# Fitting a helical minibinder to a DUF86 domain-containing protein

A surface that mixes oily side chains with charged and polar ones poses a chemical problem: a binder must cover the oily parts without stranding polar groups away from water. The target here, a DUF86 domain-containing protein, presents such a surface to the first and third helices of a 73-residue minibinder. All structures and binding effects described here are computed predictions rather than measurements.

Target sequence: MKVVESIMRFERHLNGALSLKDKNLSDYLVYNTIAMECFQAISSLIEIGEHVVAKNNMGFPSTYGEVFKLLYRNGAITKEEFDASLRLVFLRNLIAHEYYRIEEKELSEMIYLLEKMKKFVEKEKSSG

Starting binder: DMKAALDHFTKYANNRMKELKDVMSPEDIKEVKENLKAMRKSLDKKDYKGLEYYFKRVVSILDKAQQEAMKRR

Backbone model:
């Protein structure tokens, strides 16, 4: 099942980022591996959101931000989760641009926000 | 230390290759594994420029595969 794979990837990559978060973030490998783990966790979160939007006929989002707007409008996520997801989408897009470097504070922020989205992911895992 | 960080990155790369298997050729997978070996050799020699070079090659191959996977969605 596609959504199950996205849920597993979300959990795997968030756990990867969590396993590294207490190491020296100025270390080149630590910093970049956390950024990549966060990028993949956010991408998996978007896939889960897209699945929920499609399964419940909530509309046809043209951007990743619209995915979470539709989820919020339809009561699938809280306002806190909506705000977190919009920030996560923005940060994911910044990582995708090779010429922009995410700051260490933003890496920590991404992990914090991803943890806030765990309840949404767990609801979909249980609905599954 | 840097050896532990390389172990984590190696695990990340292996997980990504499994997740991207439908868009990665055997040659792409072999090249990632060869560059991971080169990273470890570079680290053993304290060749940090080499380490960064091979790291960027691994990331580039995985990024190309991810872009191909996104096109198929």

Each trial mutates the running best, initially the starting binder, and is compared with it.

## Trial 1: Q66N

Binder Q66, on helix 3, hydrogen-bonds to target Q40. Which direction does predicted binding move with Q66N?

Downward, and Q66 stays. The variant finds no reliable placement on the target. Asparagine carries the same amide on a shorter arm, so it may fall short of Q40.

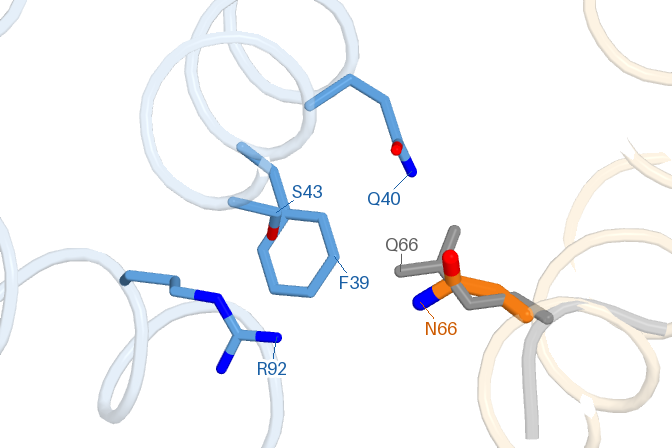
Q66N near target F39, Q40, S43 and R92, with the old side chain gray, the new one orange and target residues blue. Dashes in these pictures mark polar contacts in a single prediction; only those that persist from model to model count as bonds in the text.

## Trial 2: Y12L+E52D

Binder Y12, on helix 1, rests against target H13, M36, E37 and Q40, while E52, on helix 3, meets target Y28. Is Y12L+E52D likely to harm binding?

No, it is likely neutral, and the running best stands. The binder shifts: L12 touches target M36 and E37 and has a backbone hydrogen bond with Q40, while D52 keeps Y28 and pairs with target R101. Contacts elsewhere are both gained and lost, and may cancel out.

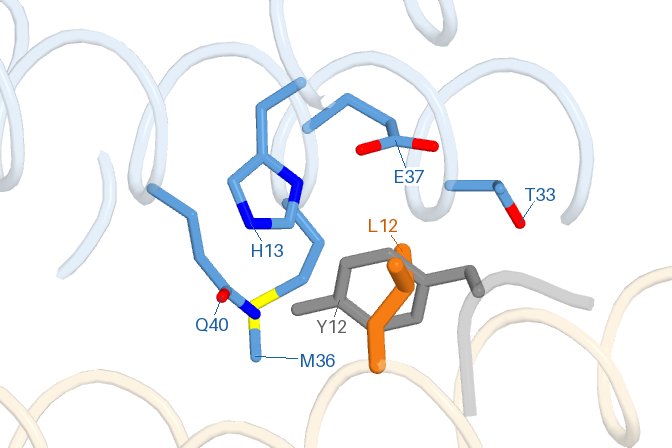
Y12L among target H13, T33, M36, E37 and Q40.

## Trial 3: Y12F+M70E

Binder Y12 occupies that same patch, and M70, on helix 3, only grazes target Y64 and R92. If you tried Y12F+M70E, what would you anticipate for binding?

A large predicted improvement, and both mutations carry forward. F12 keeps the ring's contacts, and E70 forms a salt bridge with target R92. Binder E19 also gains one with target R9, though hydrogen bonds to target H13 and Q40 are lost. Shedding a hydroxyl that is costly to bury and pairing with R92 could each help, but their shares cannot be separated.

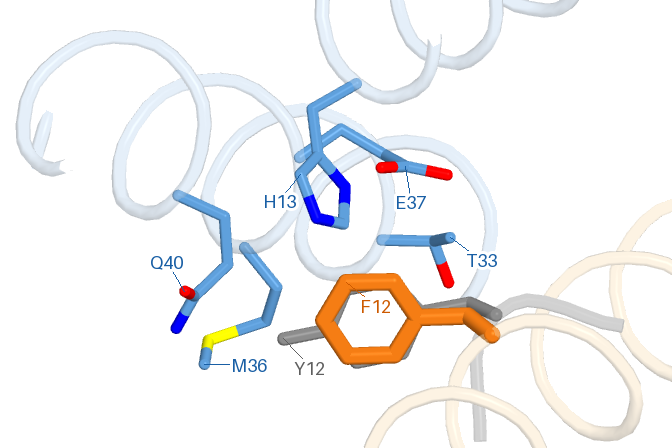
Y12F among target H13, T33, M36, E37 and Q40.

## Trial 4: E19D+F55K

Binder E19, on helix 1, forms salt bridges with target R9 and R12. F55, on helix 3, lies against target Y28, L29 and N32. How does E19D+F55K change binding?

It erodes predicted binding severely and is dropped. No dependable complex emerges. Aspartate may reach the arginines poorly, and lysine brings a charge to a largely oily patch.

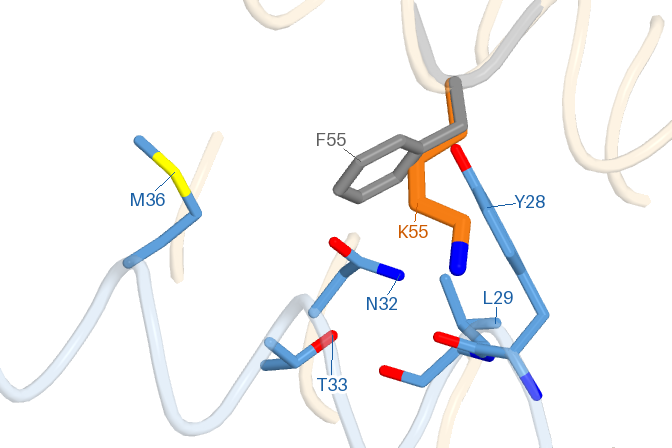
F55K, laid onto the earlier design's pose, near target Y28, L29, N32, T33 and M36.

## Trial 5: N15E+E52P

Binder N15, on helix 1, brushes target R12, and E52 leans on target Y28. Is N15E+E52P expected to gain or lose affinity?

It is predicted to lose a great deal, so neither mutation is kept. Both positions retain their contacts, although binder L6 loses target L29. Contacts explain little here. Proline lacks the backbone hydrogen that helices rely on and may disturb helix 3.

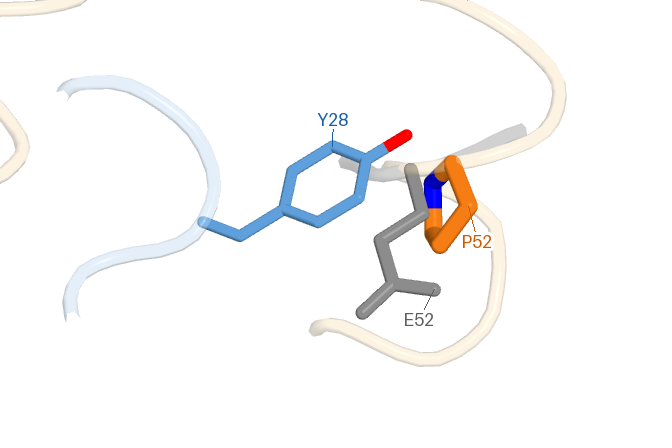
E52P beside target Y28.

## Trial 6: Q66Y+E70D

Binder Q66 hydrogen-bonds to target Q40, and E70 pairs with target R92. Which way does predicted binding move with Q66Y+E70D?

Sharply downward, and the pair is discarded. The variant cannot be placed with confidence. Tyrosine might crowd the space around Q40, aspartate might be too short for R92, or both.

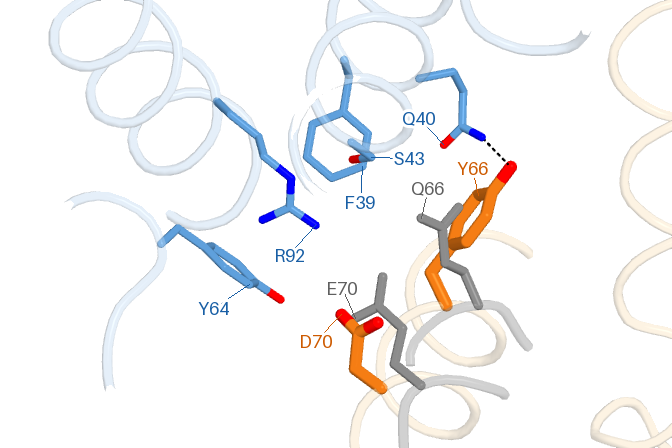
Q66Y+E70D near target F39, Q40, S43, Y64 and R92.

## Trial 7: K56L

Binder K56, on helix 3, makes only glancing contact with target Y28. Is K56L likely to be harmful to binding?

Yes, likely harmful, so K56 remains. Leucine finds no lasting contact with the target, and binder H8 loses its contact with target T33. Lysine may simply be better suited to a position that seems to face mostly water.

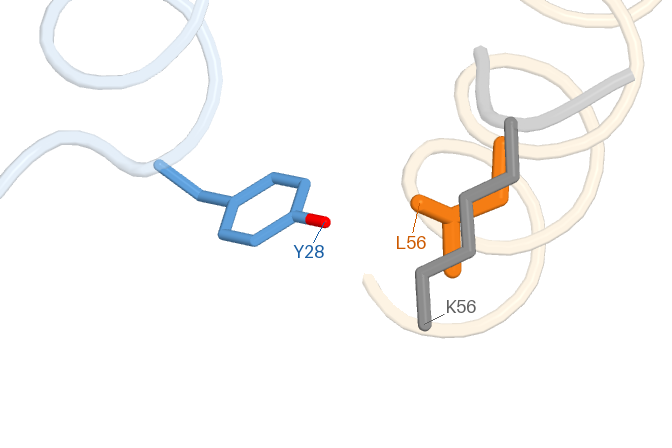
K56L beside target Y28.

## Trial 8: F12Q+F55E

Binder F12 covers target H13, M36, E37 and Q40, while F55 covers target Y28, L29 and N32. What would you expect from F12Q+F55E?

A steep decline in predicted binding, and both rings stay. The variant has no convincing docked arrangement. Swapping two oily rings for polar groups probably sacrifices buried hydrophobic surface, though neither mutation can be blamed alone.

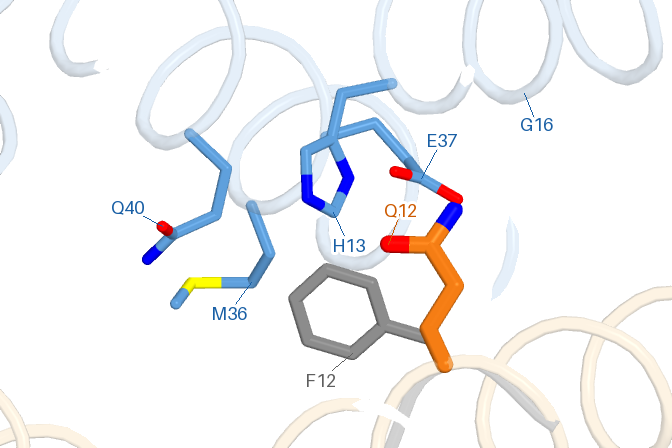
F12Q, laid onto the earlier design's pose, near target H13, G16, M36, E37 and Q40.

## Trial 9: H8F+R73H

Binder H8, on helix 1, touches target G16, L20 and T33 and hydrogen-bonds to E37. The binder's terminal R73 forms salt bridges with target E47 and E50. What does H8F+R73H do to binding?

It greatly weakens predicted binding and is set aside. The binder's position becomes uncertain. Phenylalanine cannot donate the hydrogen bond, and histidine is shorter than arginine and mostly uncharged, so either change could leave target glutamates without a partner.

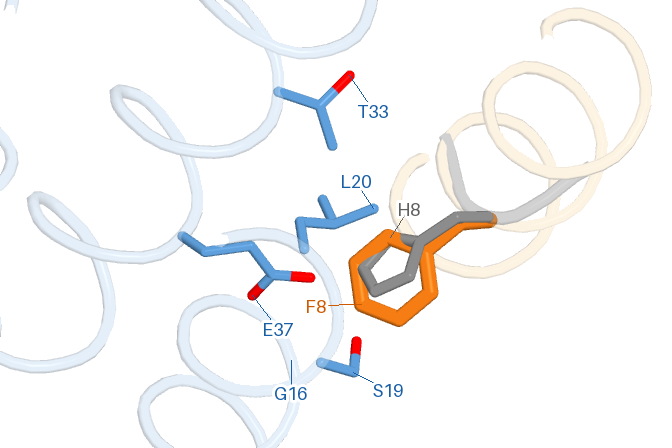
H8F among target G16, S19, L20, T33 and E37.

## Trial 10: F55M

Binder F55 sits against target Y28, L29 and N32. Would you expect F55M to gain or lose affinity?

It is predicted to gain, and M55 joins the running best. Methionine keeps the same neighbors. Binder K56 now meets target Y28 and Q66 meets target F39, while L6 loses target L29. A flexible hydrophobic chain may let helix 3 settle better than a rigid ring does.

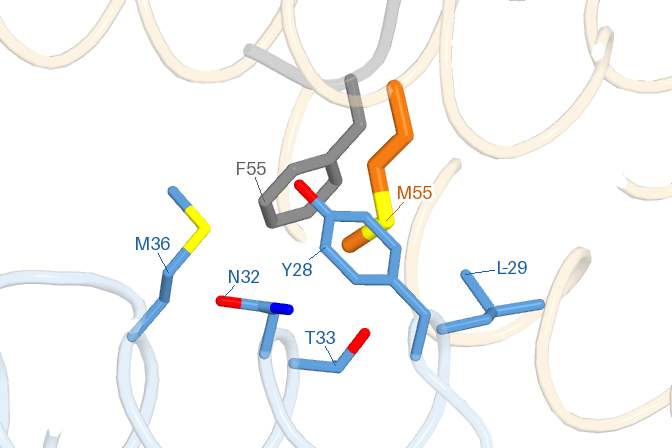
F55M near target Y28, L29, N32, T33 and M36.

## Trial 11: F12Y+K18R

Binder F12 contacts target H13, M36, E37 and Q40, whereas K18, also on helix 1, has no consistent target partner. Where does predicted binding go with F12Y+K18R?

Far downward, and neither is retained. Y12 touches the same residues and R18 stays unengaged, so contacts do not explain the drop. Together with trial 3, this suggests that the hydroxyl is unwelcome, although both trials include a second mutation.

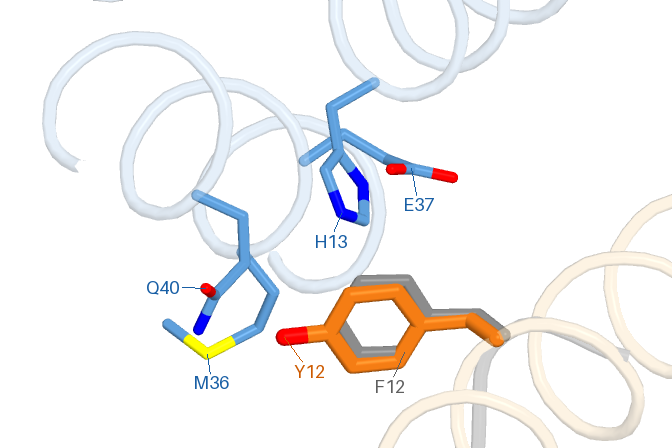
F12Y among target H13, M36, E37 and Q40.

## Trial 12: A5L

Binder A5, early in helix 1, nestles against target L29. Is A5L likely to hurt binding?

Yes, it likely does, and A5 stays. Leucine reaches target K23 and V30 as well as L29, but binder M2 loses target D27. The extra bulk may nudge this end of the helix away, so touching more residues need not mean fitting better.

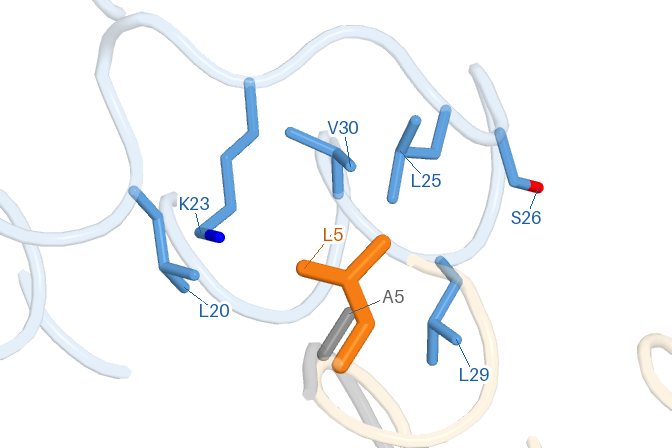
A5L near target L20, K23, L25, S26, L29 and V30.

## Trial 13: Q66N

Binder Q66 now touches target F39 besides hydrogen-bonding to Q40. If you tried Q66N in this running best, what would you anticipate?

Essentially no change in predicted binding, and Q66 is retained. N66 only skims those residues, but binder F9 gains target M36 and E70 hydrogen-bonds to target Y64. These gains may offset the loss. Compared with trial 1, this shows how a mutation's effect can depend on its background.

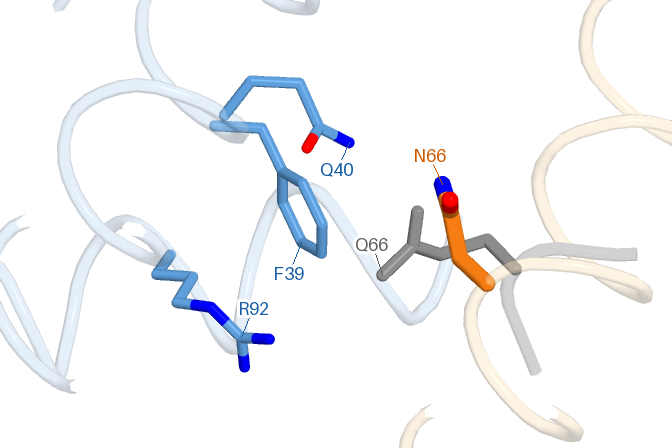
Q66N near target F39, Q40 and R92.

## Trial 14: E19W+M55G

Binder E19 pairs with target R9 and R12, and M55 rests on target Y28, L29 and N32. How does E19W+M55G affect binding?

It erodes predicted binding badly and is rejected. No trustworthy placement results. Tryptophan cannot form the salt bridges, while glycine removes a hydrophobic side chain and tends to loosen helices. Either could account for the loss.

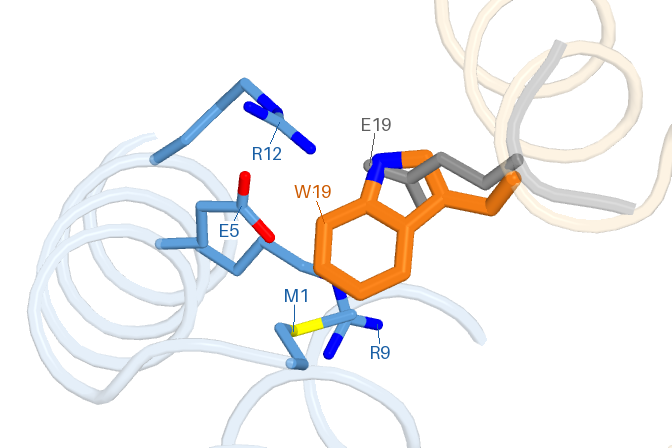
E19W, laid onto the earlier design's pose, near target M1, E5, R9 and R12.

## Trial 15: V59I+D63L

On helix 3, binder V59 touches target M36, and D63 has no stable target contact. Is V59I+D63L predicted to gain or lose affinity?

It is predicted to gain, and both mutations carry forward. I59 keeps M36, and L63 reaches target M36 and F39. Binder E70 gains a hydrogen bond to target Y64, and R73 a salt bridge with target E47. The pair probably extends the binder's oily face, and it removes a negative charge that lay near target E98 in the starting design.

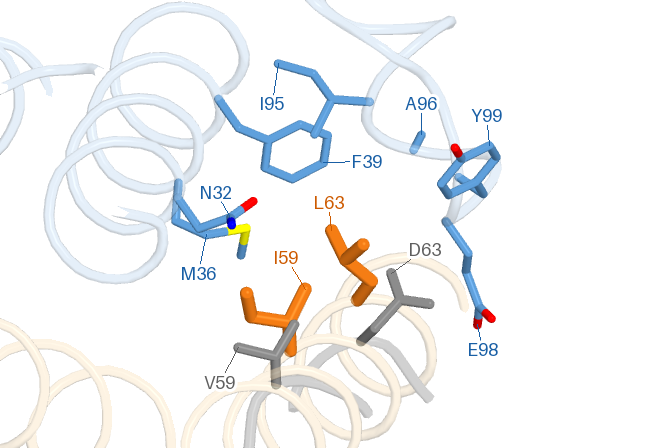
V59I+D63L near target N32, M36, F39, I95, A96, E98 and Y99.

## Trial 16: N15E

Binder N15 now hydrogen-bonds to target R12. Which direction does predicted binding take with N15E?

It stays flat, and N15 remains. E15 forms a salt bridge with R12, perhaps worth no more than the hydrogen bond once competition from water is counted. This makes proline the likelier culprit in trial 5, though the background differs.

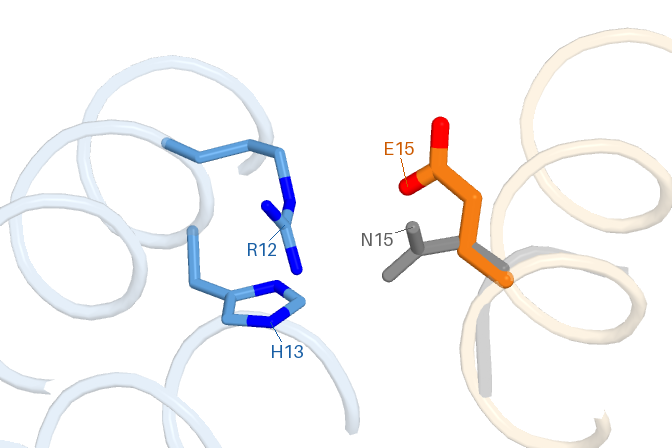
N15E beside target R12 and H13.

## Trial 17: D1S+R16Q

Binder D1, at the chain's tip, scarcely meets target K23, and R16, on helix 1, lies along target Q40. Is D1S+R16Q likely to damage binding?

No, it is likely neutral, and the running best is unchanged. S1 remains marginal, while Q16 keeps the contact with Q40 and adds a hydrogen bond. That bond may merely replace one made with water.

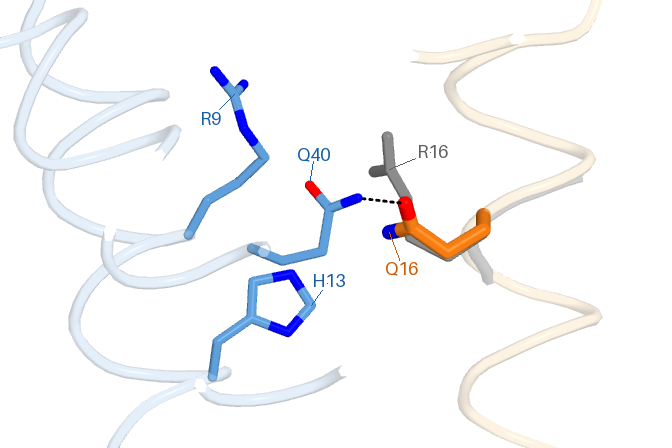
R16Q near target R9, H13 and Q40.

## What this target wants from a binder

The overall best design comes from trial 15 and carries Y12F+F55M+V59I+D63L+M70E. It is predicted to bind far better than the start, with a confidently modelled interface.

Final binder: DMKAALDHFTKFANNRMKELKDVMSPEDIKEVKENLKAMRKSLDKKDYKGLEYYMKRVISILLKAQQEAEKRR

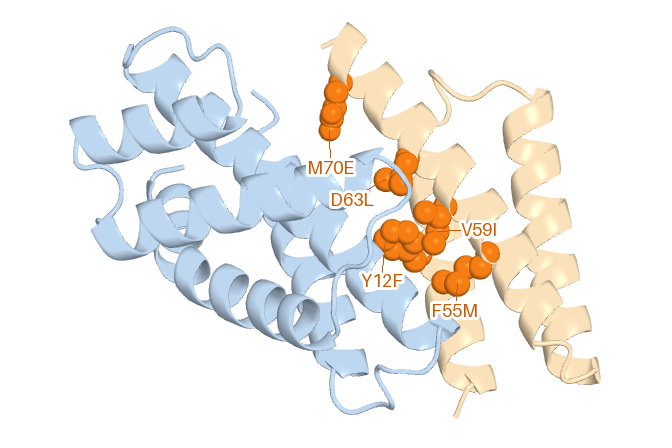
The final complex, with the target pale blue, the binder pale orange and side chains that differ from the start as orange spheres.

The predictions favor a hydrophobic center. Binder F12 lies against target H13, M36, E37 and Q40, and I59 and L63 together cover target M36 and F39. At binder position 55, beside target Y28 and L29, flexible methionine is preferred to phenylalanine. At position 5, small alanine is preferred to leucine.

Around that center, they favor matched polar partners: binder H8 with target E37, E19 with target R12, E70 with target R92 and Y64, and R73 with target E47 and E50. Binder Q66 suits target Q40, though its importance varies with the background. Positions 1, 15 and 16 appear tolerant of the polar replacements tried.

They argue against leucine at binder position 56. Less certainly, because the mutations come in pairs, they also disfavor tyrosine or glutamine at 12, a charge or glycine at 55, proline within helix 3, and shortening or removing the charged side chains at 19, 70 and 73.